A nanobody against an ATP-binding cassette protein, worked through mutation by mutation

The target is an ATP-binding cassette domain-containing protein from unclassified Mesorhizobium; the sequence shown may be one domain of it.

Target sequence: MVGRDIADLFKRESRPSGENLLEIKGLTTERITGIDLSVRKGEVLGIAGLMGAGRSELAKAIVGYDRRLGGTVSMNGIPVPPDSPHAAIVAGIGFAPEDRKHEALLMFRSILDNAALCVADRTSSFGLFSRRKALDVVSPLAAKMAIKAPDLDVPVAKLSGGNQQKVVLARWLARQPMLLILDEPTRGIDIGAKADIYRLIEELAAGGIGLILISSEMPELIGLADRVLVMAEGRITAELNRPHIDETSILRHAMPRAALQREGLAP

Starting nanobody, the first template: EVQLVESGGGLVQAGGSLGLSCSASGLISLILIMGWYRQAPGKQREFVARILNGGNTDYADTVKGRFTISRDNAKNTVYLQMNSLKPEDTAVYYCSSKQLFDPPYWGQGTLVTVSS

The two are predicted to dock like this:
Amino acid sequence: MVGRDIADLFKRESRPSGENLLEIKGLTTERITGIDLSVRKGEVLGIAGLMGAGRSELAKAIVGYDRRLGGTVSMNGIPVPPDSPHAAIVAGIGFAPEDRKHEALLMFRSILDNAALCVADRTSSFGLFSRRKALDVVSPLAAKMAIKAPDLDVPVAKLSGGNQQKVVLARWLARQPMLLILDEPTRGIDIGAKADIYRLIEELAAGGIGLILISSEMPELIGLADRVLVMAEGRITAELNRPHIDETSILRHAMPRAALQREGLAP
Amino acid sequence: EVQLVESGGGLVQAGGSLGLSCSASGLISLILIMGWYRQAPGKQREFVARILNGGNTDYADTVKGRFTISRDNAKNTVYLQMNSLKPEDTAVYYCSSKQLFDPPYWGQGTLVTVSS
């Protein structure tokens, strides 16, 4: 374990107010209902909730993987067409899903192959993959993110969970996103490797990139988020702003109504 | 290693306009912030304008309303449109770039001279 105190890893500075980047009004799918939210440029918006609350479904609806039944998604005031992951990518939205091994990574392919996926149009010549072009795009990012491997030809399956996550992130950063949605980005990652991901989140936000952080780890949300939206049963149940982001408030609004009454936490 | 190359400097009459550009090249990972600074003879380098990856802009009070910064992320290029120029705007203008986890990089500068 790295010798650092976890509280030092969550160094928070007051950020200037930014312009709105993402605006969502009435977003509805089969699993989420009437979602309203916004993300400012350089803001870290946390999404809290219990399993089954709809957090991952919200992310997938924004990026066009799930069918939009209603509402609007806009980036910089420009509507993002529904049901099109390509439209979300063009709008500048990147997405690191919860299950990186099954939803993001080609486990038996190299670091280079995995990191270059979202820039294939820039790394091909006459429809053929160019290793040299892929190296030019990926190598600087891999170096800056300190991906620990002997070289970029190492299969991703051989990497630690922390380095696997860095590969997913490098893939999206290669496209220079305006918004990055991170679904449980530190799940299955040791405390030392988590510090690198936290530092990256802080650096990206300071550089004006908007972030949506979905996490079941309360310390991450409390430490990193500028605001927290709490979800339950496919709906937003609360918005918590600093300095009032705390575990008790998150849990109160995350629990189903019936469970709250059994626990004596609601009238 | 990153290189920044400015262009567009020159001589202009007071009240005129001038456009500067700056392109980043080399081993570019992710450019988070691009900006402009200037240094007049005998003075320290001062902030002029910056633009973040997400499009947020910030300006020195002395140039607000007259200067406009913009960037083209696909070209790794930043632009400074300078309108209503004054003799006090005479300076060497430097481009700056902040990349992920790097200290800032600087260009060689381009001279802007505003004559009365």

Every structure and every binding outcome described here was computed by a model; none was measured in a laboratory.

The first step combined L52N + N56Q + D102E, with residues counted straight along each chain. In the nanobody's CDR2 loop, L52 lay against G207 and G208 of the target, and N56 rested on the target's K41. In CDR3, D102 touched the target's K144 and formed a salt bridge with it. With all three mutations in place, the modelled interaction got weaker, and the template stayed as it was. The model found no dependable placement for the new side chains, so there were no new contacts to read. E102 kept the negative charge of D102 but was longer, which may have suited the spot less well. Because the three changes came together, none can be blamed alone.

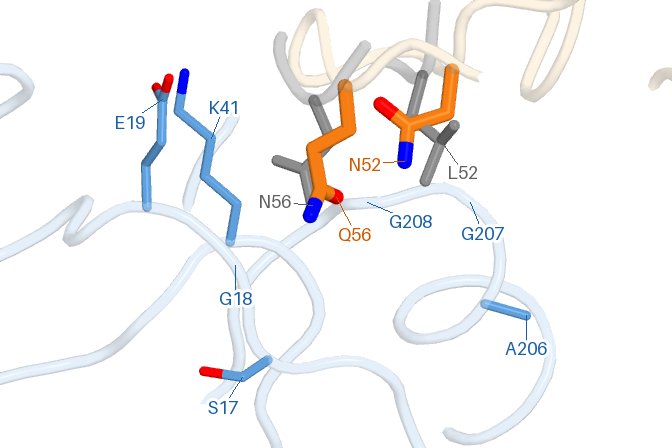
Close-up of L52N and N56Q near target residues K41, G207 and G208, with the old side chains in gray, the new ones in orange and the target in blue. Each close-up shows one of several predicted models, with close polar atoms joined by dashes; only those that persist from model to model count as bonds in the text.

The second step was a single mutation, L100N. L100 sat in CDR3 and packed against L200 and E203 on a target helix. The mutation was predicted to be very harmful, and the template was kept. N100 had no reliable position in the model. The likely reason is polarity: asparagine swaps a greasy side chain for a polar amide beside a leucine.

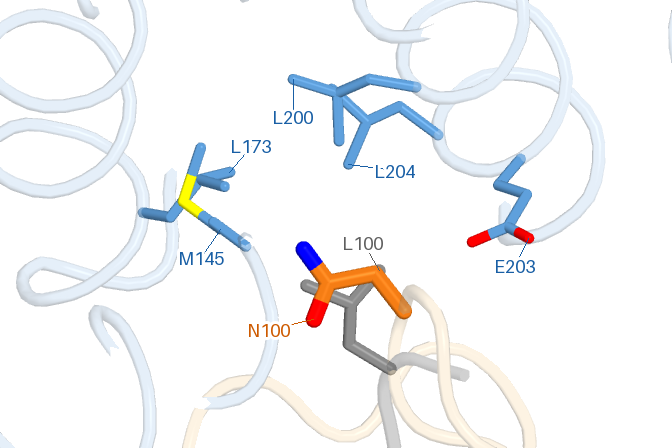
Close-up of L100N, with target residues L173, L200, E203 and L204.

Next came D102T, again on its own. The old aspartate touched the target's K144 and paired with it through opposite charges. The modelled interface deteriorated badly, so D102 remained in the template. The model could not place T102 with any confidence. Threonine carries no charge, so the salt bridge to K144 could not form, and that loss probably explains much of the result.

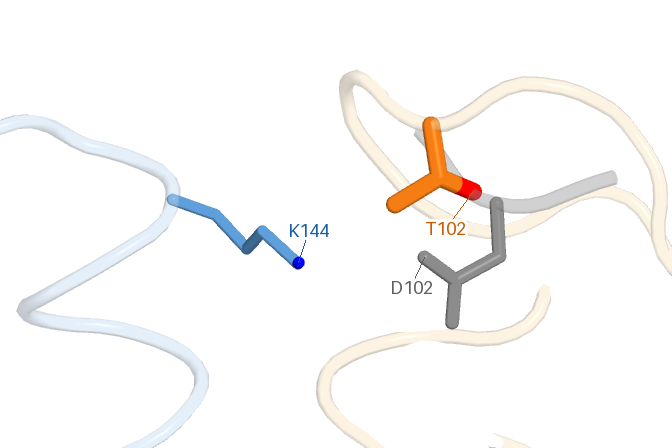
Close-up of D102T beside the target's K144.

The fourth step joined S29Q + L52D + F101L. In CDR1, S29 touched P140 and L141 of the target. L52 lay against G207 and G208. In CDR3, F101 packed against K144, R199, L200 and E203, and its backbone hydrogen-bonded E203. Together the three mutations made the modelled interaction much stronger, and all three were carried into the new template. Q29 now touched L141 and hydrogen-bonded K144, while its backbone bonded Q176. D52 stayed against the two glycines. L101 rested on K144 and M145 and kept the backbone bond to E203. Elsewhere, the side chain of N56 gained a hydrogen bond to the backbone of K41, and L100 reached L173 and L204. The added polar contacts at position 29 may have contributed, but the step does not show how the credit divides.

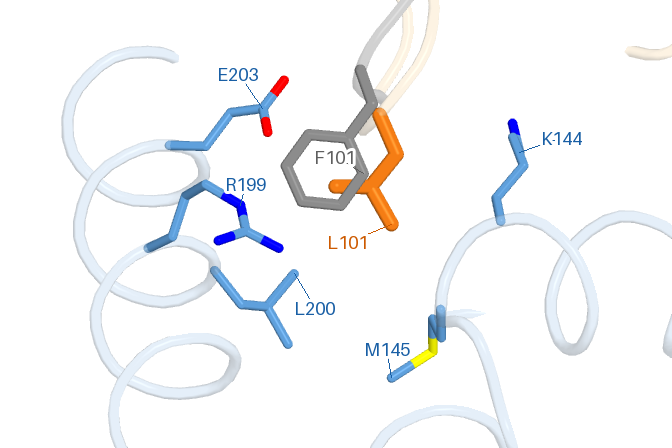
Close-up of F101L, with target residues K144, M145, R199, L200 and E203.

The fifth step applied G54Y + K98M + P104I to this new template. The backbone of G54, in CDR2, hydrogen-bonded the target's K41. K98, in CDR3, formed a salt bridge with the target's E203 and also touched F10, which P104 contacted too. The combination was predicted to be very harmful, and the template did not change. None of the three new residues had a trustworthy position. Methionine has no charge to offer E203, so the lost salt bridge is a plausible part of the cause, although the other two mutations could matter as much.

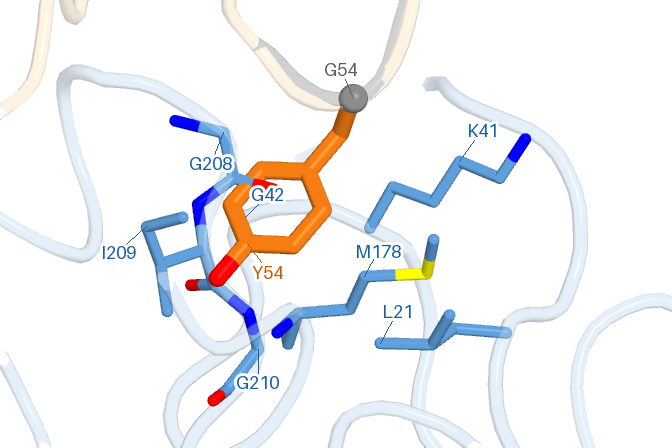
Close-up of G54Y laid onto the earlier design's pose, with target residues K41, G42, M178 and G208.

In the sixth step, Q29R changed one residue. Q29 touched L141, hydrogen-bonded K144 and used its backbone to bond Q176. The modelled interaction became much weaker, and Q29 was retained. R29 still lay against P140 and L141, and its backbone still bonded Q176, but the hydrogen bond to K144 was gone. D102 also lost its packing against K144. Arginine and lysine are both positively charged, so repulsion between R29 and K144 is a reasonable inference.

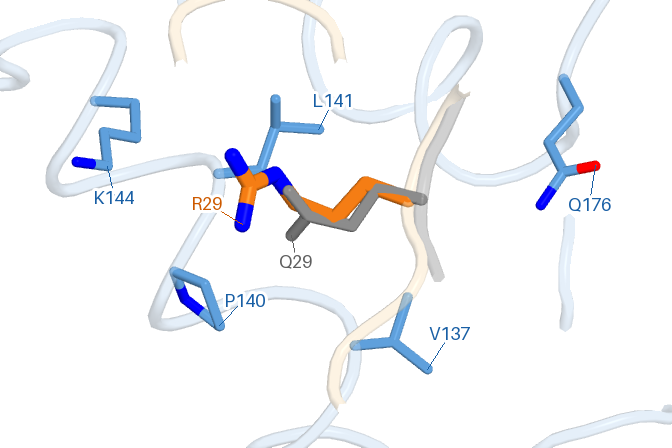
Close-up of Q29R, with target residues P140, L141, K144 and Q176.

The seventh step returned to position 100 with L100Y. In the template, L100 touched L173, L200, E203 and L204 of the target. The modelled interface deteriorated, though less severely than in the previous step, and leucine was kept. Y100 touched L141, K144, L173 and L200, and its backbone hydrogen-bonded K144. The nanobody's L30 also picked up I209. The contacts with E203 and L204 were lost, however. Tyrosine is bulkier than leucine and carries a polar hydroxyl, so it may have fitted this greasy site less well despite its new contacts.

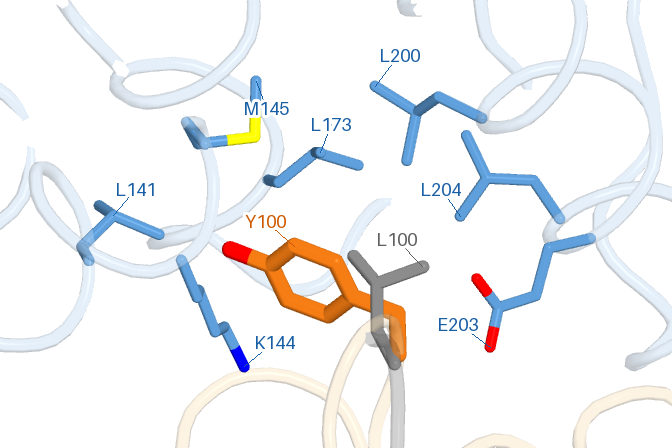
Close-up of L100Y, with target residues L141, K144, L173, L200, E203 and L204.

The eighth step brought in D52F + S96T + S97N. D52 lay against G207 and G208. In CDR3, S96 had no lasting contact with the target, and S97 only grazed F10. The modelled interaction got weaker, and the template was unchanged. F52 touched G207 but no longer G208, while T96 and N97 made no steady contact. The N56 hydrogen bond to the backbone of K41 also disappeared. The large aromatic ring at position 52 may have disturbed the neighbouring loop, but the grouped mutations leave this open.

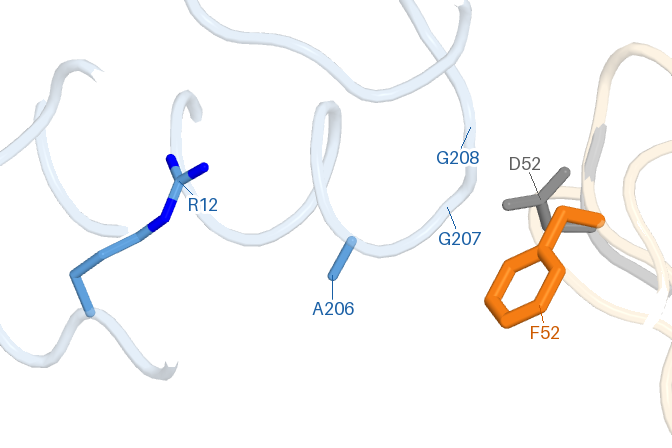
Close-up of D52F, with target residues A206, G207 and G208.

N56Y was tested by itself in the ninth step. The side chain of N56 hydrogen-bonded the backbones of G18 and K41 in the target. The change was predicted to be very harmful, so N56 stayed. Y56 had no dependable placement. Asparagine is small and ends in an amide, whereas tyrosine is much larger and has no amide; the size difference alone could have upset this polar contact.

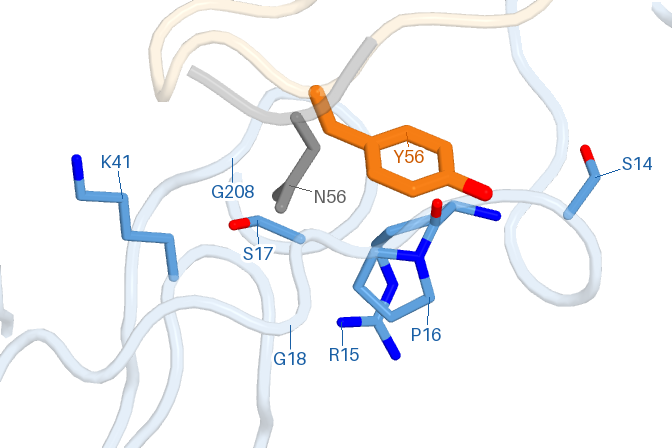
Close-up of N56Y, with target residues S17, G18 and K41.

The tenth step made three mutations, Q29T + L32H + R50T. Q29 had its contacts with L141, K144 and Q176. L32, also in CDR1, packed against E203, G207 and I209, and R50 in CDR2 touched K11. The modelled interface deteriorated badly, and all three original residues were kept. No new contact could be read with confidence. Threonine is shorter than glutamine and may not reach K144, but the separate effects of the three mutations remain unknown.

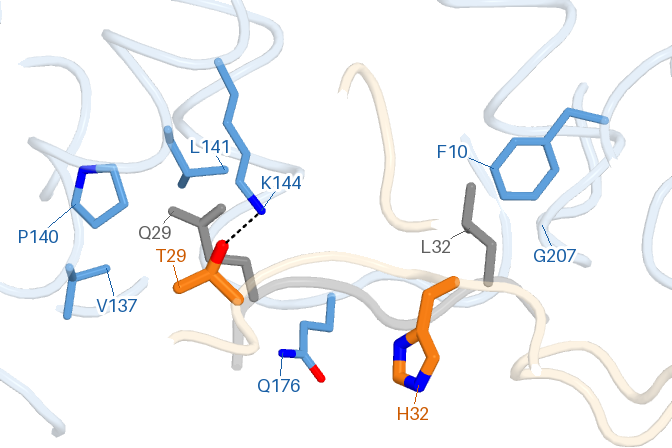
Close-up of Q29T and L32H, with target residues L141, K144, Q176 and G207.

In the eleventh step, N53F altered one CDR2 residue. N53 touched the target's I209, and its backbone hydrogen-bonded the backbone of G207. The mutation was predicted to be helpful, and F53 joined the template. The new ring packed against Q176, M178 and I209, while the backbone bond to G207 survived. Phenylalanine is larger and greasier than asparagine, which probably suits a surface that includes methionine and isoleucine.

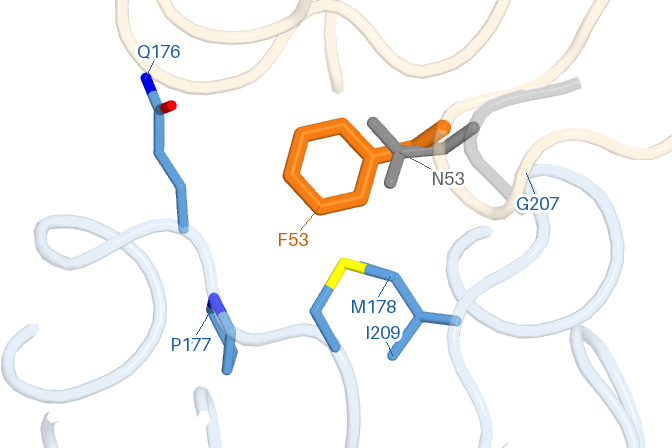
Close-up of N53F, with target residues Q176, M178, G207 and I209.

The twelfth step, built on that template, was F53M + N56R + L101R. F53 had the contacts just described, the side chain of N56 bonded the backbone of K41, and L101 packed against K144 and M145 while its backbone bonded E203. The modelled interaction got much weaker, and none of the three was kept. M53 held Q176, I209 and the backbone bond to G207, but lost M178. R56 touched S17 and K41, and its side chain bonded the backbones of K41 and A205. R101 touched K144 and L200, formed a salt bridge with E203, bonded the backbone of D196 and kept its own backbone bond to E203. L100 lost L204. Contacts had been added, yet the prediction worsened. One possible reason is that both arginines placed positive charge beside target lysines.

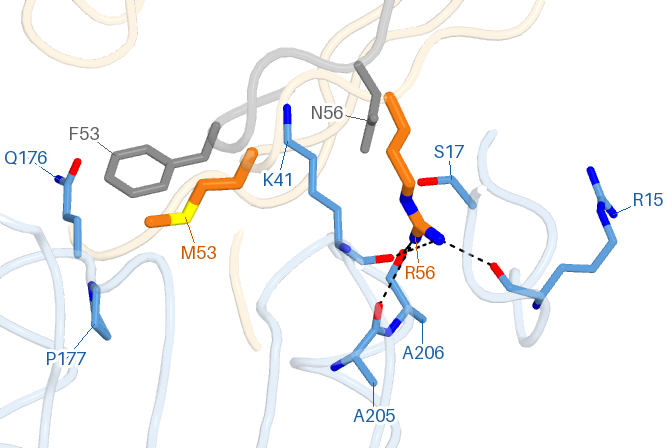
Close-up of F53M and N56R, with target residues S17, K41, Q176 and A205.

The thirteenth step was Q29E. Q29 touched P140 and L141, hydrogen-bonded K144 and used its backbone to bond Q176. The modelled interaction got weaker, and glutamine was retained. E29 kept the packing and the backbone bond, and a salt bridge with K144 replaced the hydrogen bond. On paper that looks like a fair exchange, and the contacts do not explain the decline.

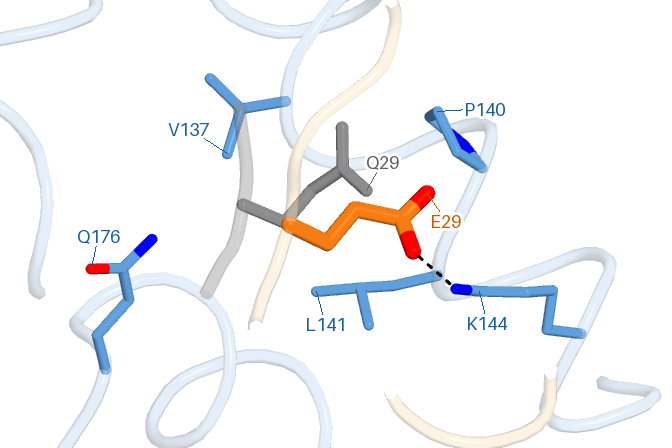
Close-up of Q29E, with target residues P140, L141, K144 and Q176.

The fourteenth step combined Q29R + L101V + D102N. Q29 and D102 both engaged K144, the latter through a salt bridge, and L101 packed against K144 and M145 with its backbone bonded to E203. The set was predicted to be very harmful, and the template stood. No new side chain was placed reliably. Q29R added positive charge near K144 while D102N removed the negative charge that paired with it, so poorer charge matching is a likely contributor.

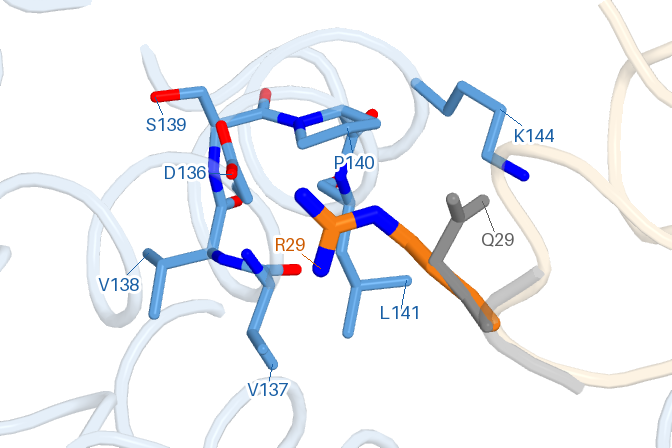
Close-up of Q29R laid onto the earlier design's pose, with target residues P140, L141 and K144.

The fifteenth step was D52K + G54D + K98N. D52 lay against G207 and G208, the backbone of G54 bonded K41, and K98 formed its salt bridge with E203. The modelled interface deteriorated badly, and the template was not altered. The new residues had no clear positions. Asparagine cannot replace the positive charge of K98 opposite E203, which may account for part of the loss, but the step does not separate the three effects.

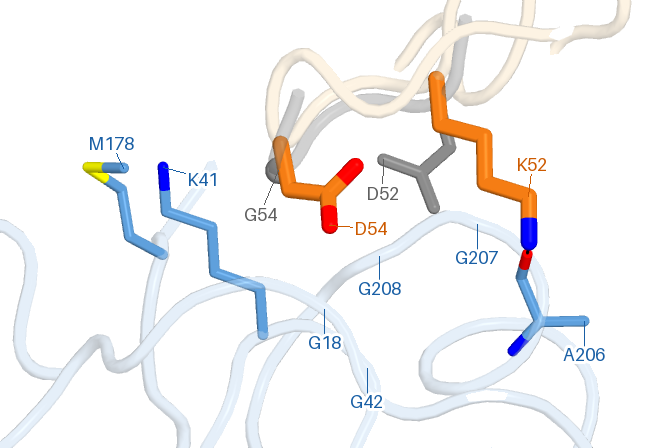
Close-up of D52K and G54D, with target residues K41, G42, G207 and G208.

The best design overall was therefore the starting nanobody with S29Q + L52D + F101L + N53F, predicted to bind much more strongly than the start.

Final nanobody sequence: EVQLVESGGGLVQAGGSLGLSCSASGLIQLILIMGWYRQAPGKQREFVARIDFGGNTDYADTVKGRFTISRDNAKNTVYLQMNSLKPEDTAVYYCSSKQLLDPPYWGQGTLVTVSS

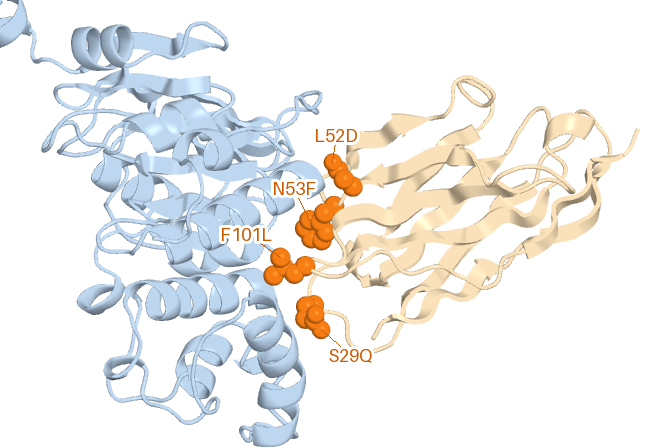
The whole final complex, with the target in pale blue, the nanobody in pale orange and the side chains that differ from the start as orange spheres.

For this target, the predictions favor a greasy centre bordered by well-matched charges. The clearest lessons come from single mutations. Position 100 favors leucine against L173, L200 and L204; polar asparagine and bulky tyrosine both did worse. Position 53 favors phenylalanine over asparagine, beside M178 and I209. Position 102 favors aspartate, whose negative charge pairs with K144; threonine did much worse. Position 29 favors a neutral glutamine near K144, since arginine did much worse and glutamate somewhat worse. Position 56 favors a compact asparagine bonded to the backbone of K41, not tyrosine.

Other lessons are less certain because the mutations came in groups. D52 and L101 arrived in a successful set, and every later replacement of either fell in a weaker one. K98, opposite E203, and G54, beside K41, were likewise changed only in groups that did worse, so keeping both is the cautious choice. The main things to avoid are added positive charge near K144 or K41, loss of the charges that pair with K144 and E203, and polar or oversized side chains at position 100. A longer list of contacts does not by itself predict a better binder.